# Shaping a minibinder against RsfS

Our target was the ribosomal silencing factor RsfS from Liberibacter, with this sequence: MSADIEKKNQKNNNSDSCLQLVIEVLQETKADDISHIKATPNRPLVCDNMIIVSGRSTKHVSSIADKLISYLKQKKIDVHGVEGLLASNWVLVDLGDIMVHIFHPESRKLYDLESMWT

Our starting point was this 77-residue minibinder: DLDILALLVYLHRLPAQKPPTRKRQQRVEAWRDLILHIVAKERAQAGPGDTETRRRLDEFERTAEALAGGFRARAAQ

Modelled complex:
Amino acid sequence: MSADIEKKNQKNNNSDSCLQLVIEVLQETKADDISHIKATPNRPLVCDNMIIVSGRSTKHVSSIADKLISYLKQKKIDVHGVEGLLASNWVLVDLGDIMVHIFHPESRKLYDLESMWT
Amino acid sequence: DLDILALLVYLHRLPAQKPPTRKRQQRVEAWRDLILHIVAKERAQAGPGDTETRRRLDEFERTAEALAGGFRARAAQ
Repeated sequence: MSADIEKKNQKNNNSDSCLQLVIEVLQETKADDISHIKATPNRPLVCDNMIIVSGRSTKHVSSIADKLISYLKQKKIDVHGVEGLLASNWVLVDLGDIMVHIFHPESRKLYDLESMWT
Repeated sequence: DLDILALLVYLHRLPAQKPPTRKRQQRVEAWRDLILHIVAKERAQAGPGDTETRRRLDEFERTAEALAGGFRARAAQ
């Protein structure tokens, strides 16, 4: 009884395993140029972990986003929000402690988010 | 395209349900800075005659500053 409760709680609360699942999906969907930026005391971020990737087309961007969201929901991981999916030039997937940005290459070059923290 | 208004909603919600801390204040400021960065990029793309886009971007900028300033005021007491 107690072991079942602890397993359930550990499964739902492990953000490091969530990060690994996210990276795996992004690799399996052939996302390009996967960049991972971690918050530090000297480099505050909007969240603890930002992941920035490229899709090769707006269809590929939306496919990456859809597959990521579907897989995370299947694993009972909360998706706090999704923005930009209709146009898919830039999709933001908010997982709370992890923020995933999925860009078309032109939009990634335009917004250049990494430059804010390097 | 990502809607800057949606980013402002995230900034608005950050302080809503927990007492302010230094980490949350830094996160609020990081969100403001992200929004301002995006506004600057959008402003550079807008043509000289597109006064409506530039006016909307000015409004987004002011909203981001106001939301971040409001959190700072509450954090100070």

The site on the target spanned a loop from Pro44 to Asp48, strands bearing Glu83, Trp90 and Met99, and a largely helical stretch from Leu110 to Met116. The binder's second helix made most of the contacts, while its first helix met the strands.

Nothing here was measured: both the structures and the effects of each mutation came from computational prediction. Each step began from the best design so far, the current lead.

## Step 1: Histidine 37 to valine

The binder's His37, in helix 2, hydrogen-bonded to the backbone of target Tyr111 and rested against target Met116. Engineered into the current lead, the mutation to valine was predicted to loosen binding greatly, and it was dropped.

The variant could not be placed reliably on the target. Valine's side chain cannot form hydrogen bonds, so an anchor may have been lost.

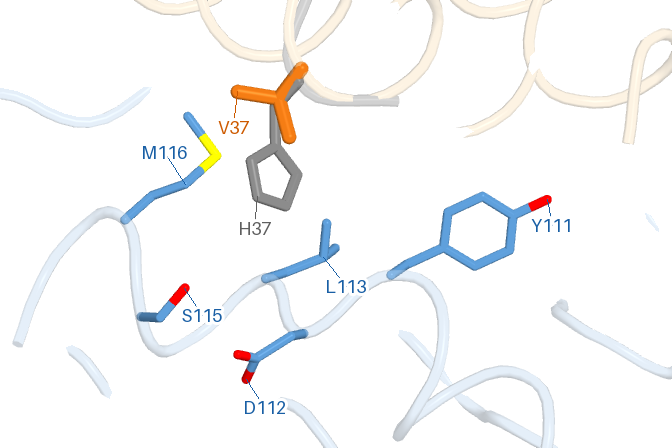
Histidine 37 to valine near target Tyr111 and Met116, with the old side chain gray, the new one orange and target residues blue. Only one of the repeated predictions is pictured each time, with dashes for its possible hydrogen bonds; some don't hold up in repeat predictions, and the text doesn't count them.

## Step 2: Leucine 7 to alanine and leucine 8 to valine

In the binder's first helix, Leu7 grazed target Leu92, while Leu8 had no lasting contact. The binder bearing alanine and valine here was predicted to stick better, and it became the current lead.

The pose shifted. Ala7 met target Glu83, Val8 brushed Leu92, and binder Ile4 took over from Leu2 against target Glu83 and Trp90. Smaller side chains may have let the helix settle differently, though neither mutation was tested alone.

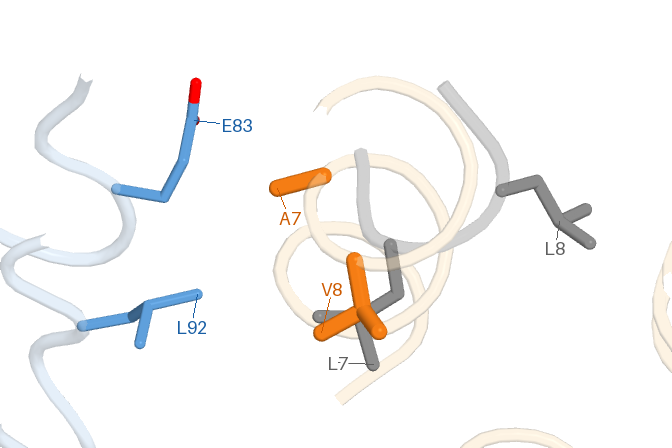
Leucine 7 to alanine and leucine 8 to valine, with target Glu83 and Leu92.

## Step 3: Leucine 11 to isoleucine and lysine 41 to histidine

Binder Leu11, in helix 1, touched target Asp94, and Lys41, in helix 2, lay against target Tyr111. With isoleucine and histidine in their places, the prediction was a probably worse binder, so the lead stood.

His41 still touched Tyr111, but Ile11 had no consistent partner. Either that loss or a poorer fit of histidine could have been responsible.

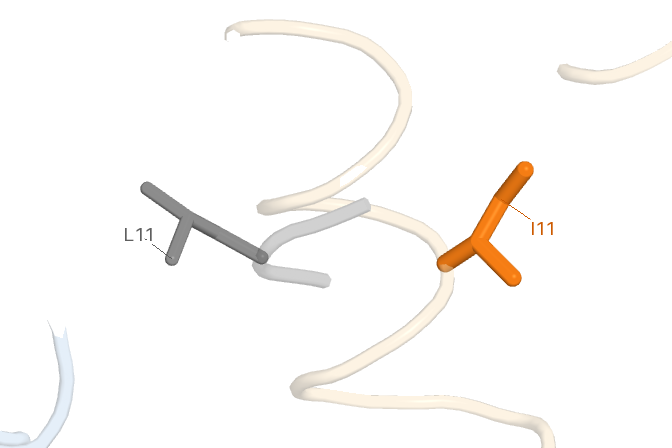
Leucine 11 to isoleucine, with the old binder laid onto the new pose.

## Step 4: Threonine 53 to isoleucine

Binder Thr53 sat in helix 3, without sustained target contact. Its mutation to isoleucine was worth a look, because it improved predicted binding, and it was carried forward.

Ile53 did not engage the target either. Elsewhere, binder Arg27 regained a hydrogen bond to the backbone of target Val46, and binder Trp31 again met Val46 and Met99. Any benefit was presumably indirect, perhaps through the packing of the binder's own helices.

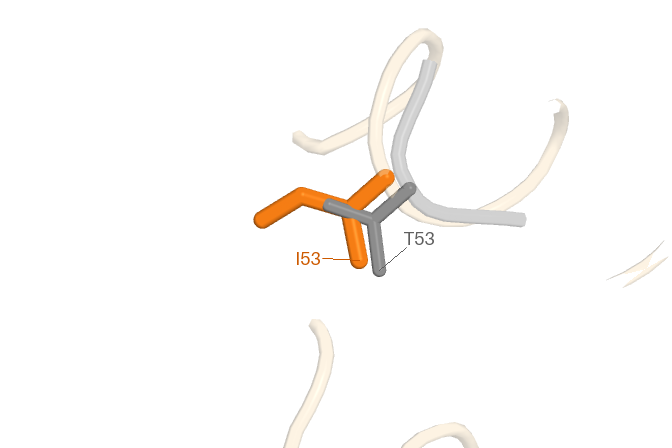
Threonine 53 to isoleucine, with no target residue near enough to draw.

## Step 5: Alanine 30 to phenylalanine

Binder Ala30, in helix 2, nestled against Leu45 and Val46 of the target loop. Benchmarked against the current lead, the phenylalanine variant ranked far lower for predicted binding and was set aside.

Phe30 reached target Val46, Met50 and Trp117, but the binder shifted, and its Arg27 lost both the backbone hydrogen bond and a salt bridge to target Asp48. The ring was probably too bulky for the original fit.

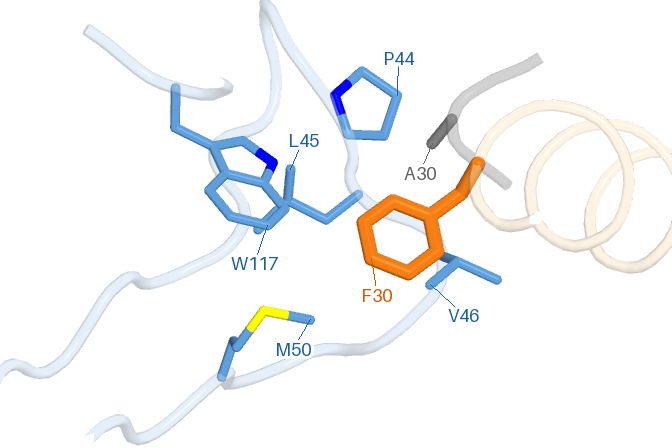
Alanine 30 to phenylalanine, with target Leu45, Val46, Met50 and Trp117.

## Step 6: Histidine 37 to leucine

By now, binder His37 hydrogen-bonded to the target backbone at both Tyr111 and Asp112, while touching Met116. The bottom line on leucine here was much poorer predicted binding, and histidine stayed.

Leu37 kept the Met116 contact but made neither hydrogen bond, suggesting that hydrophobic packing alone was not enough.

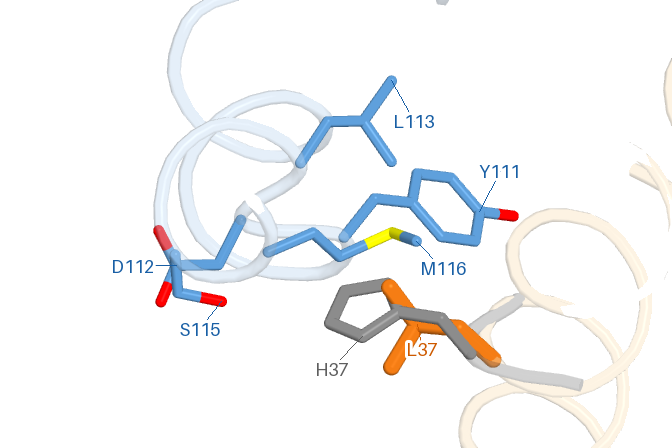
Histidine 37 to leucine, with target Tyr111, Asp112 and Met116.

## Step 7: Proline 15 to leucine

Binder Pro15, in helix 1, had no regular partner on the target. Once built into the current lead, the mutation to leucine was predicted to tighten binding, and it was kept.

Leu15 found no partner either, so contacts did not explain the gain. Proline lacks the backbone NH that helices use for hydrogen bonding, and leucine may have steadied the helix.

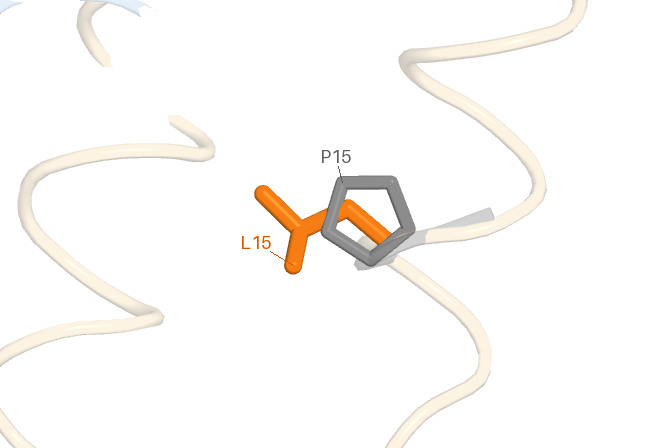
Proline 15 to leucine, with no target residue close enough to show.

## Step 8: Isoleucine 38 to leucine

Binder Ile38, in helix 2, leaned on the target's aromatic Trp90 and Tyr111. The binder bearing leucine was expected to stick less well than the current lead and went no further.

Leu38 touched the same two rings. Moving the side chain's branch point may have made the fit less snug, although the contacts themselves showed no difference.

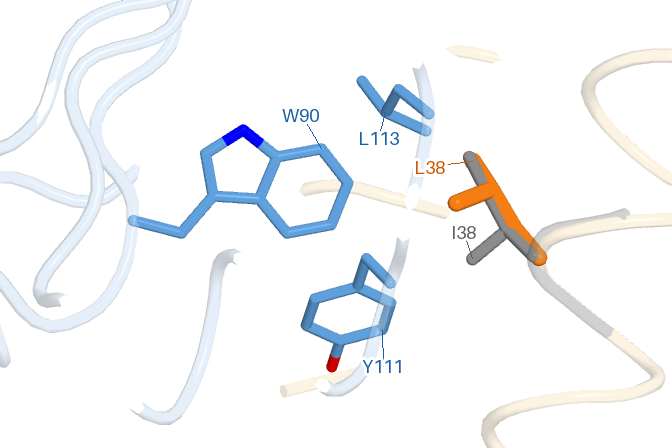
Isoleucine 38 to leucine, with target Trp90, Tyr111 and Leu113.

## Step 9: Histidine 37 to serine

Serine replaced binder His37, which held the target backbone at Tyr111 and Asp112 and lay on Met116. The computed verdict was a probably much worse binder, leaving the lead unchanged.

The binder adopted a different pose, with Ser37 making no persistent contact. Serine can hydrogen-bond, but was likely too short to span the gap.

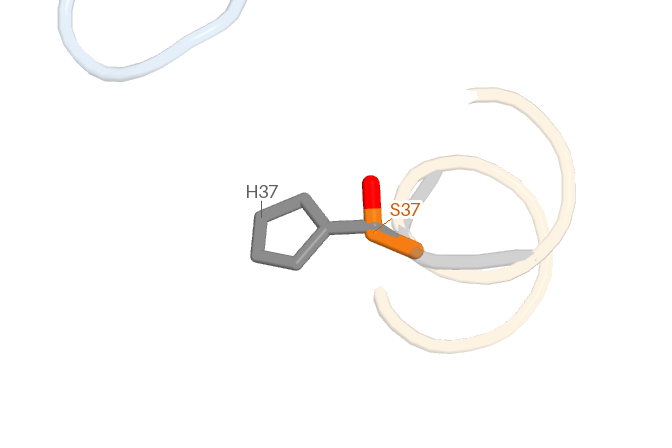
Histidine 37 to serine, with the old binder superimposed on the new pose.

## Step 10: Histidine 37 to glutamate

Next, the same binder histidine, partner to target Tyr111, Asp112 and Met116, became glutamate. This mutation deserved a look, because it severely impaired predicted binding. It was discarded.

No trustworthy pose emerged. A negative side chain would plausibly be unwelcome beside backbone carbonyls and the acidic Asp112.

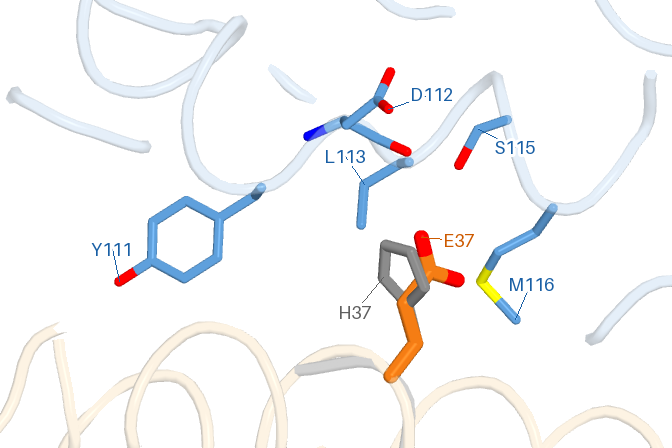
Histidine 37 to glutamate, laid onto the earlier design's pose beside target Tyr111, Asp112 and Met116.

## Step 11: Leucine 34 to valine

Binder Leu34, in helix 2, bridged target Val46 and Met116. Compared with the current lead, the valine variant ranked lower for predicted binding and was not kept.

Val34 touched target Met116 and Trp117 but no longer Val46. It seemed too short to connect the two sides of this hydrophobic patch.

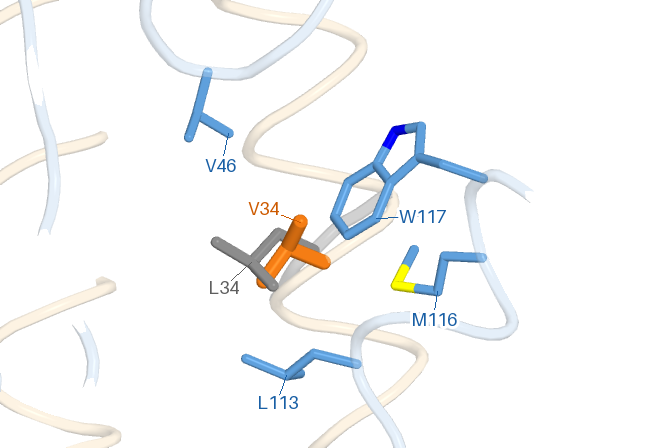
Leucine 34 to valine, with target Val46, Met116 and Trp117.

## Step 12: Histidine 37 to glutamine

Glutamine took the place of binder His37, which bonded to the backbone of target Tyr111 and Asp112 and touched Met116. The upshot was far poorer computed binding, so the lead held.

Gln37 retained only the Met116 contact. Even a polar side chain of similar reach missed the hydrogen bonds, suggesting that the geometry of histidine's ring mattered.

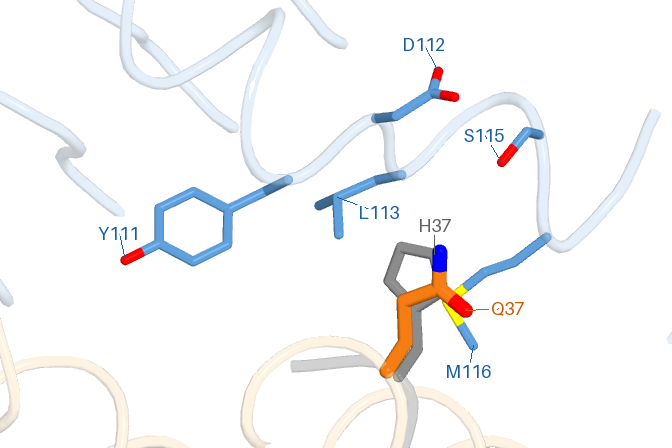
Histidine 37 to glutamine, with target Tyr111, Asp112 and Met116.

## Step 13: Leucine 34 to arginine

Binder Leu34 still lay against target Val46 and Met116. Introduced into the current lead, the mutation to arginine was predicted to weaken binding sharply, and it was dropped.

The binder sat differently, with Arg34 against target Tyr111. The hydrophobic patch probably could not accommodate a long, charged side chain.

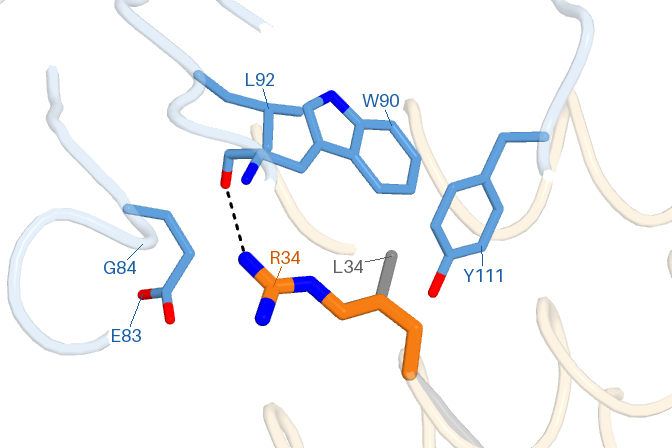
Leucine 34 to arginine, with the old binder laid onto the new pose near target Glu83, Trp90 and Tyr111.

## Step 14: Alanine 7 to glutamate

Binder Ala7 rested on target Glu83. The binder bearing glutamate was predicted to stick about as well as the current lead, which stayed in place.

Glu7 still touched Glu83, bringing like charges together, while binder Ile4 gained a contact with target Leu92. Solvent may have softened the repulsion, or small adjustments may have offset it.

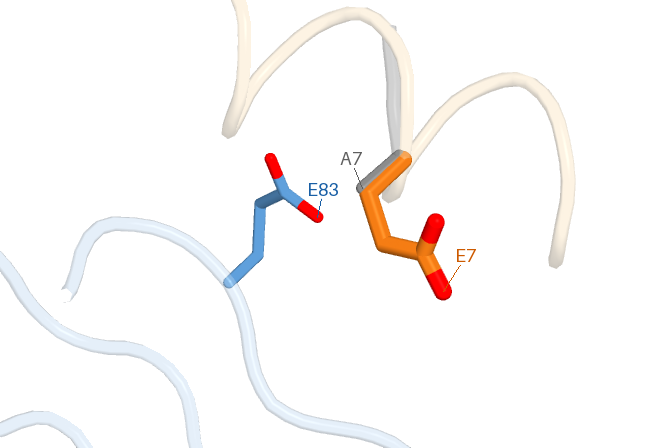
Alanine 7 to glutamate, with target Glu83.

## Step 15: Tryptophan 31 to tyrosine

Binder Trp31, in helix 2, contacted target Val46 and Met99. With tyrosine there, the prediction pointed to a probably better binder, and this became the current lead.

Tyr31 touched only Val46, and binder Asp1 lost a backbone hydrogen bond to target Tyr111. The contacts therefore did not account for the gain, though a smaller ring may have fitted more easily.

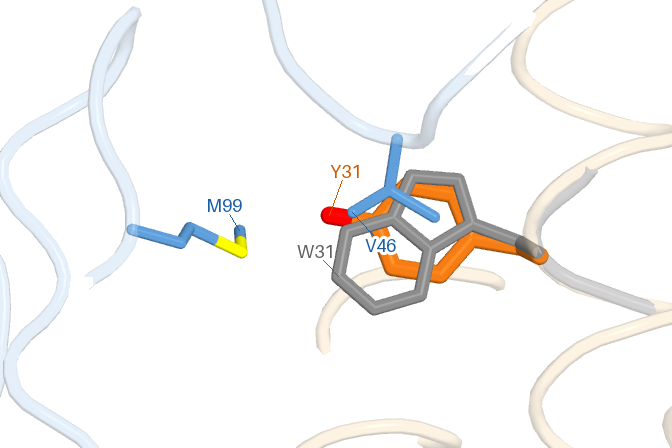
Tryptophan 31 to tyrosine, with target Val46 and Met99.

## Step 16: Arginine 27 to tyrosine and alanine 30 to valine

In helix 2, binder Arg27 lay along target Val46 and Cys47 and formed a salt bridge with Asp48, while binder Ala30 met Leu45 and Val46. The tyrosine and valine pair merited attention, because it greatly impaired predicted binding. Neither was retained.

Tyr27 hydrogen-bonded to Asp48, and both new residues touched more of the loop. Losing the charge pair, crowding at position 30, or both could have outweighed that extra contact.

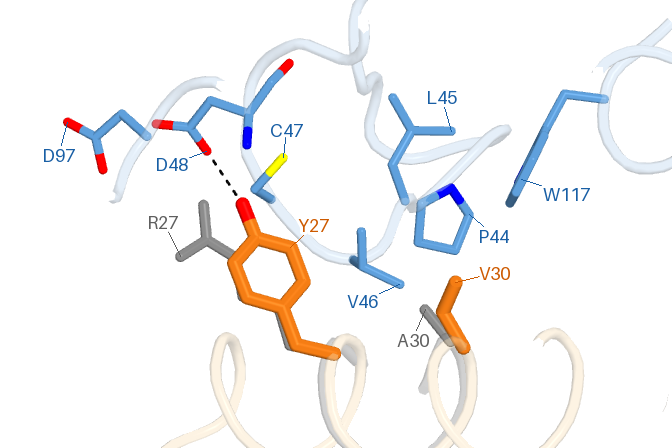
Arginine 27 to tyrosine and alanine 30 to valine, with target Pro44 through Asp48.

## Step 17: Alanine 30 to glutamine and leucine 34 to tyrosine

Between them, binder Ala30 and Leu34 covered target Leu45, Val46 and Met116. Set against the current lead, the variant with glutamine and tyrosine ranked lower for predicted binding and was left behind.

Gln30 hydrogen-bonded to target Trp117, and Tyr34 to target His101 amid broader hydrophobic contacts. Burying larger, polar groups may have cost more than it returned, but the two effects could not be separated.

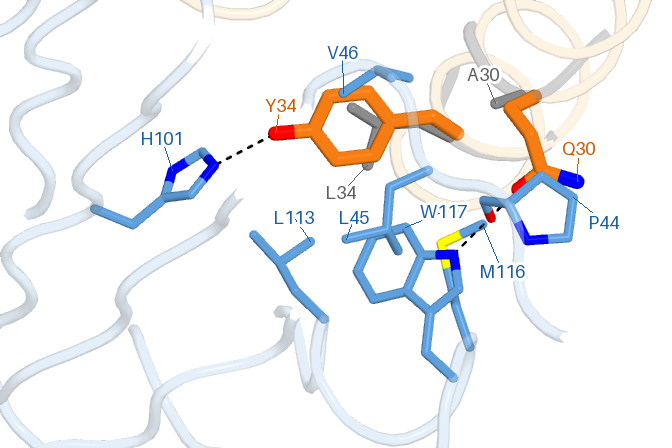
Alanine 30 to glutamine and leucine 34 to tyrosine, with target Val46, His101, Met116 and Trp117.

## Step 18: Tyrosine 31 to methionine

Binder Tyr31 pressed against target Val46. The bottom line on methionine was much poorer predicted binding, so tyrosine remained.

Met31 also touched Val46, while binder Arg27 left target Cys47 and gained a salt bridge with target Asp97. These changes offered no clear explanation, but a rigid aromatic ring may have supported the interface better than a flexible chain.

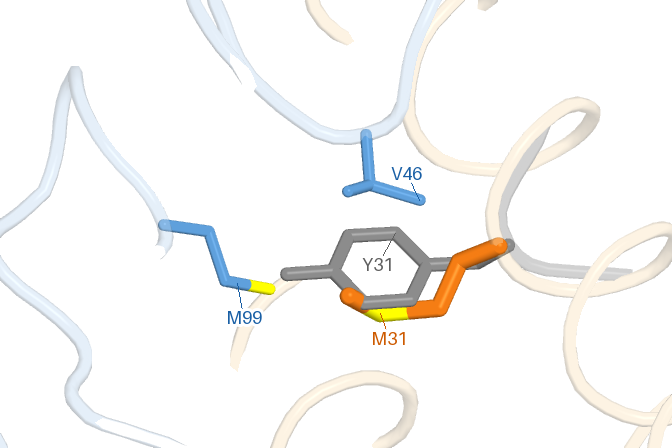
Tyrosine 31 to methionine, with target Val46 and Met99.

## The final design and what the target wanted

The best design overall came from step 15: DLDILAAVVYLHRLLAQKPPTRKRQQRVEAYRDLILHIVAKERAQAGPGDTEIRRRLDEFERTAEALAGGFRARAAQ

It carried leucine 7 to alanine, leucine 8 to valine, proline 15 to leucine, tryptophan 31 to tyrosine and threonine 53 to isoleucine. Its predicted binding was far better than the starting design's, and its interface was modelled with confidence.

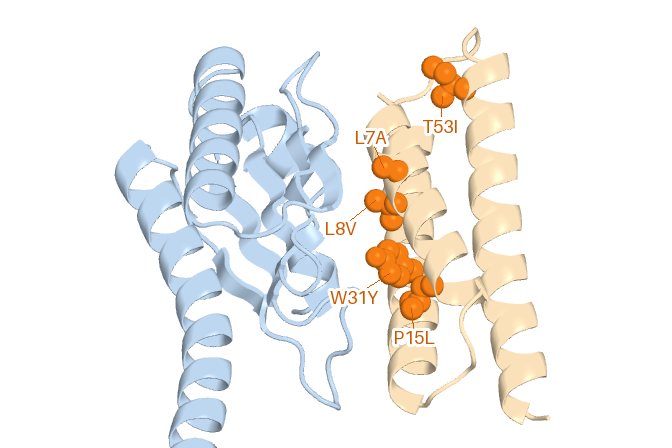
The final complex, with the target pale blue, the binder pale orange and side chains that differ from the start as orange spheres.

The predictions favored an interface carried by the binder's second helix. At one end, Arg27 paired with target Asp48, with a small Ala30 and an aromatic residue at 31, preferably tyrosine, against the loop. In the middle, a medium-sized hydrophobic Leu34 linked target Val46 and Met116. Further along, His37 held the target backbone, and Ile38 suited target Trp90 and Tyr111 better than leucine did. Binder Lys41, Glu42 and Gln45 added contacts at target Leu110 and Tyr111, though none was tested alone.

Outside that helix, the predictions favored the smaller pair at binder positions 7 and 8, along with Leu15 and Ile53 away from the interface. They argued most strongly against replacing His37, where every substitute fared far worse, and against a bulky ring at 30, methionine at 31 or arginine at 34, even when new contacts appeared.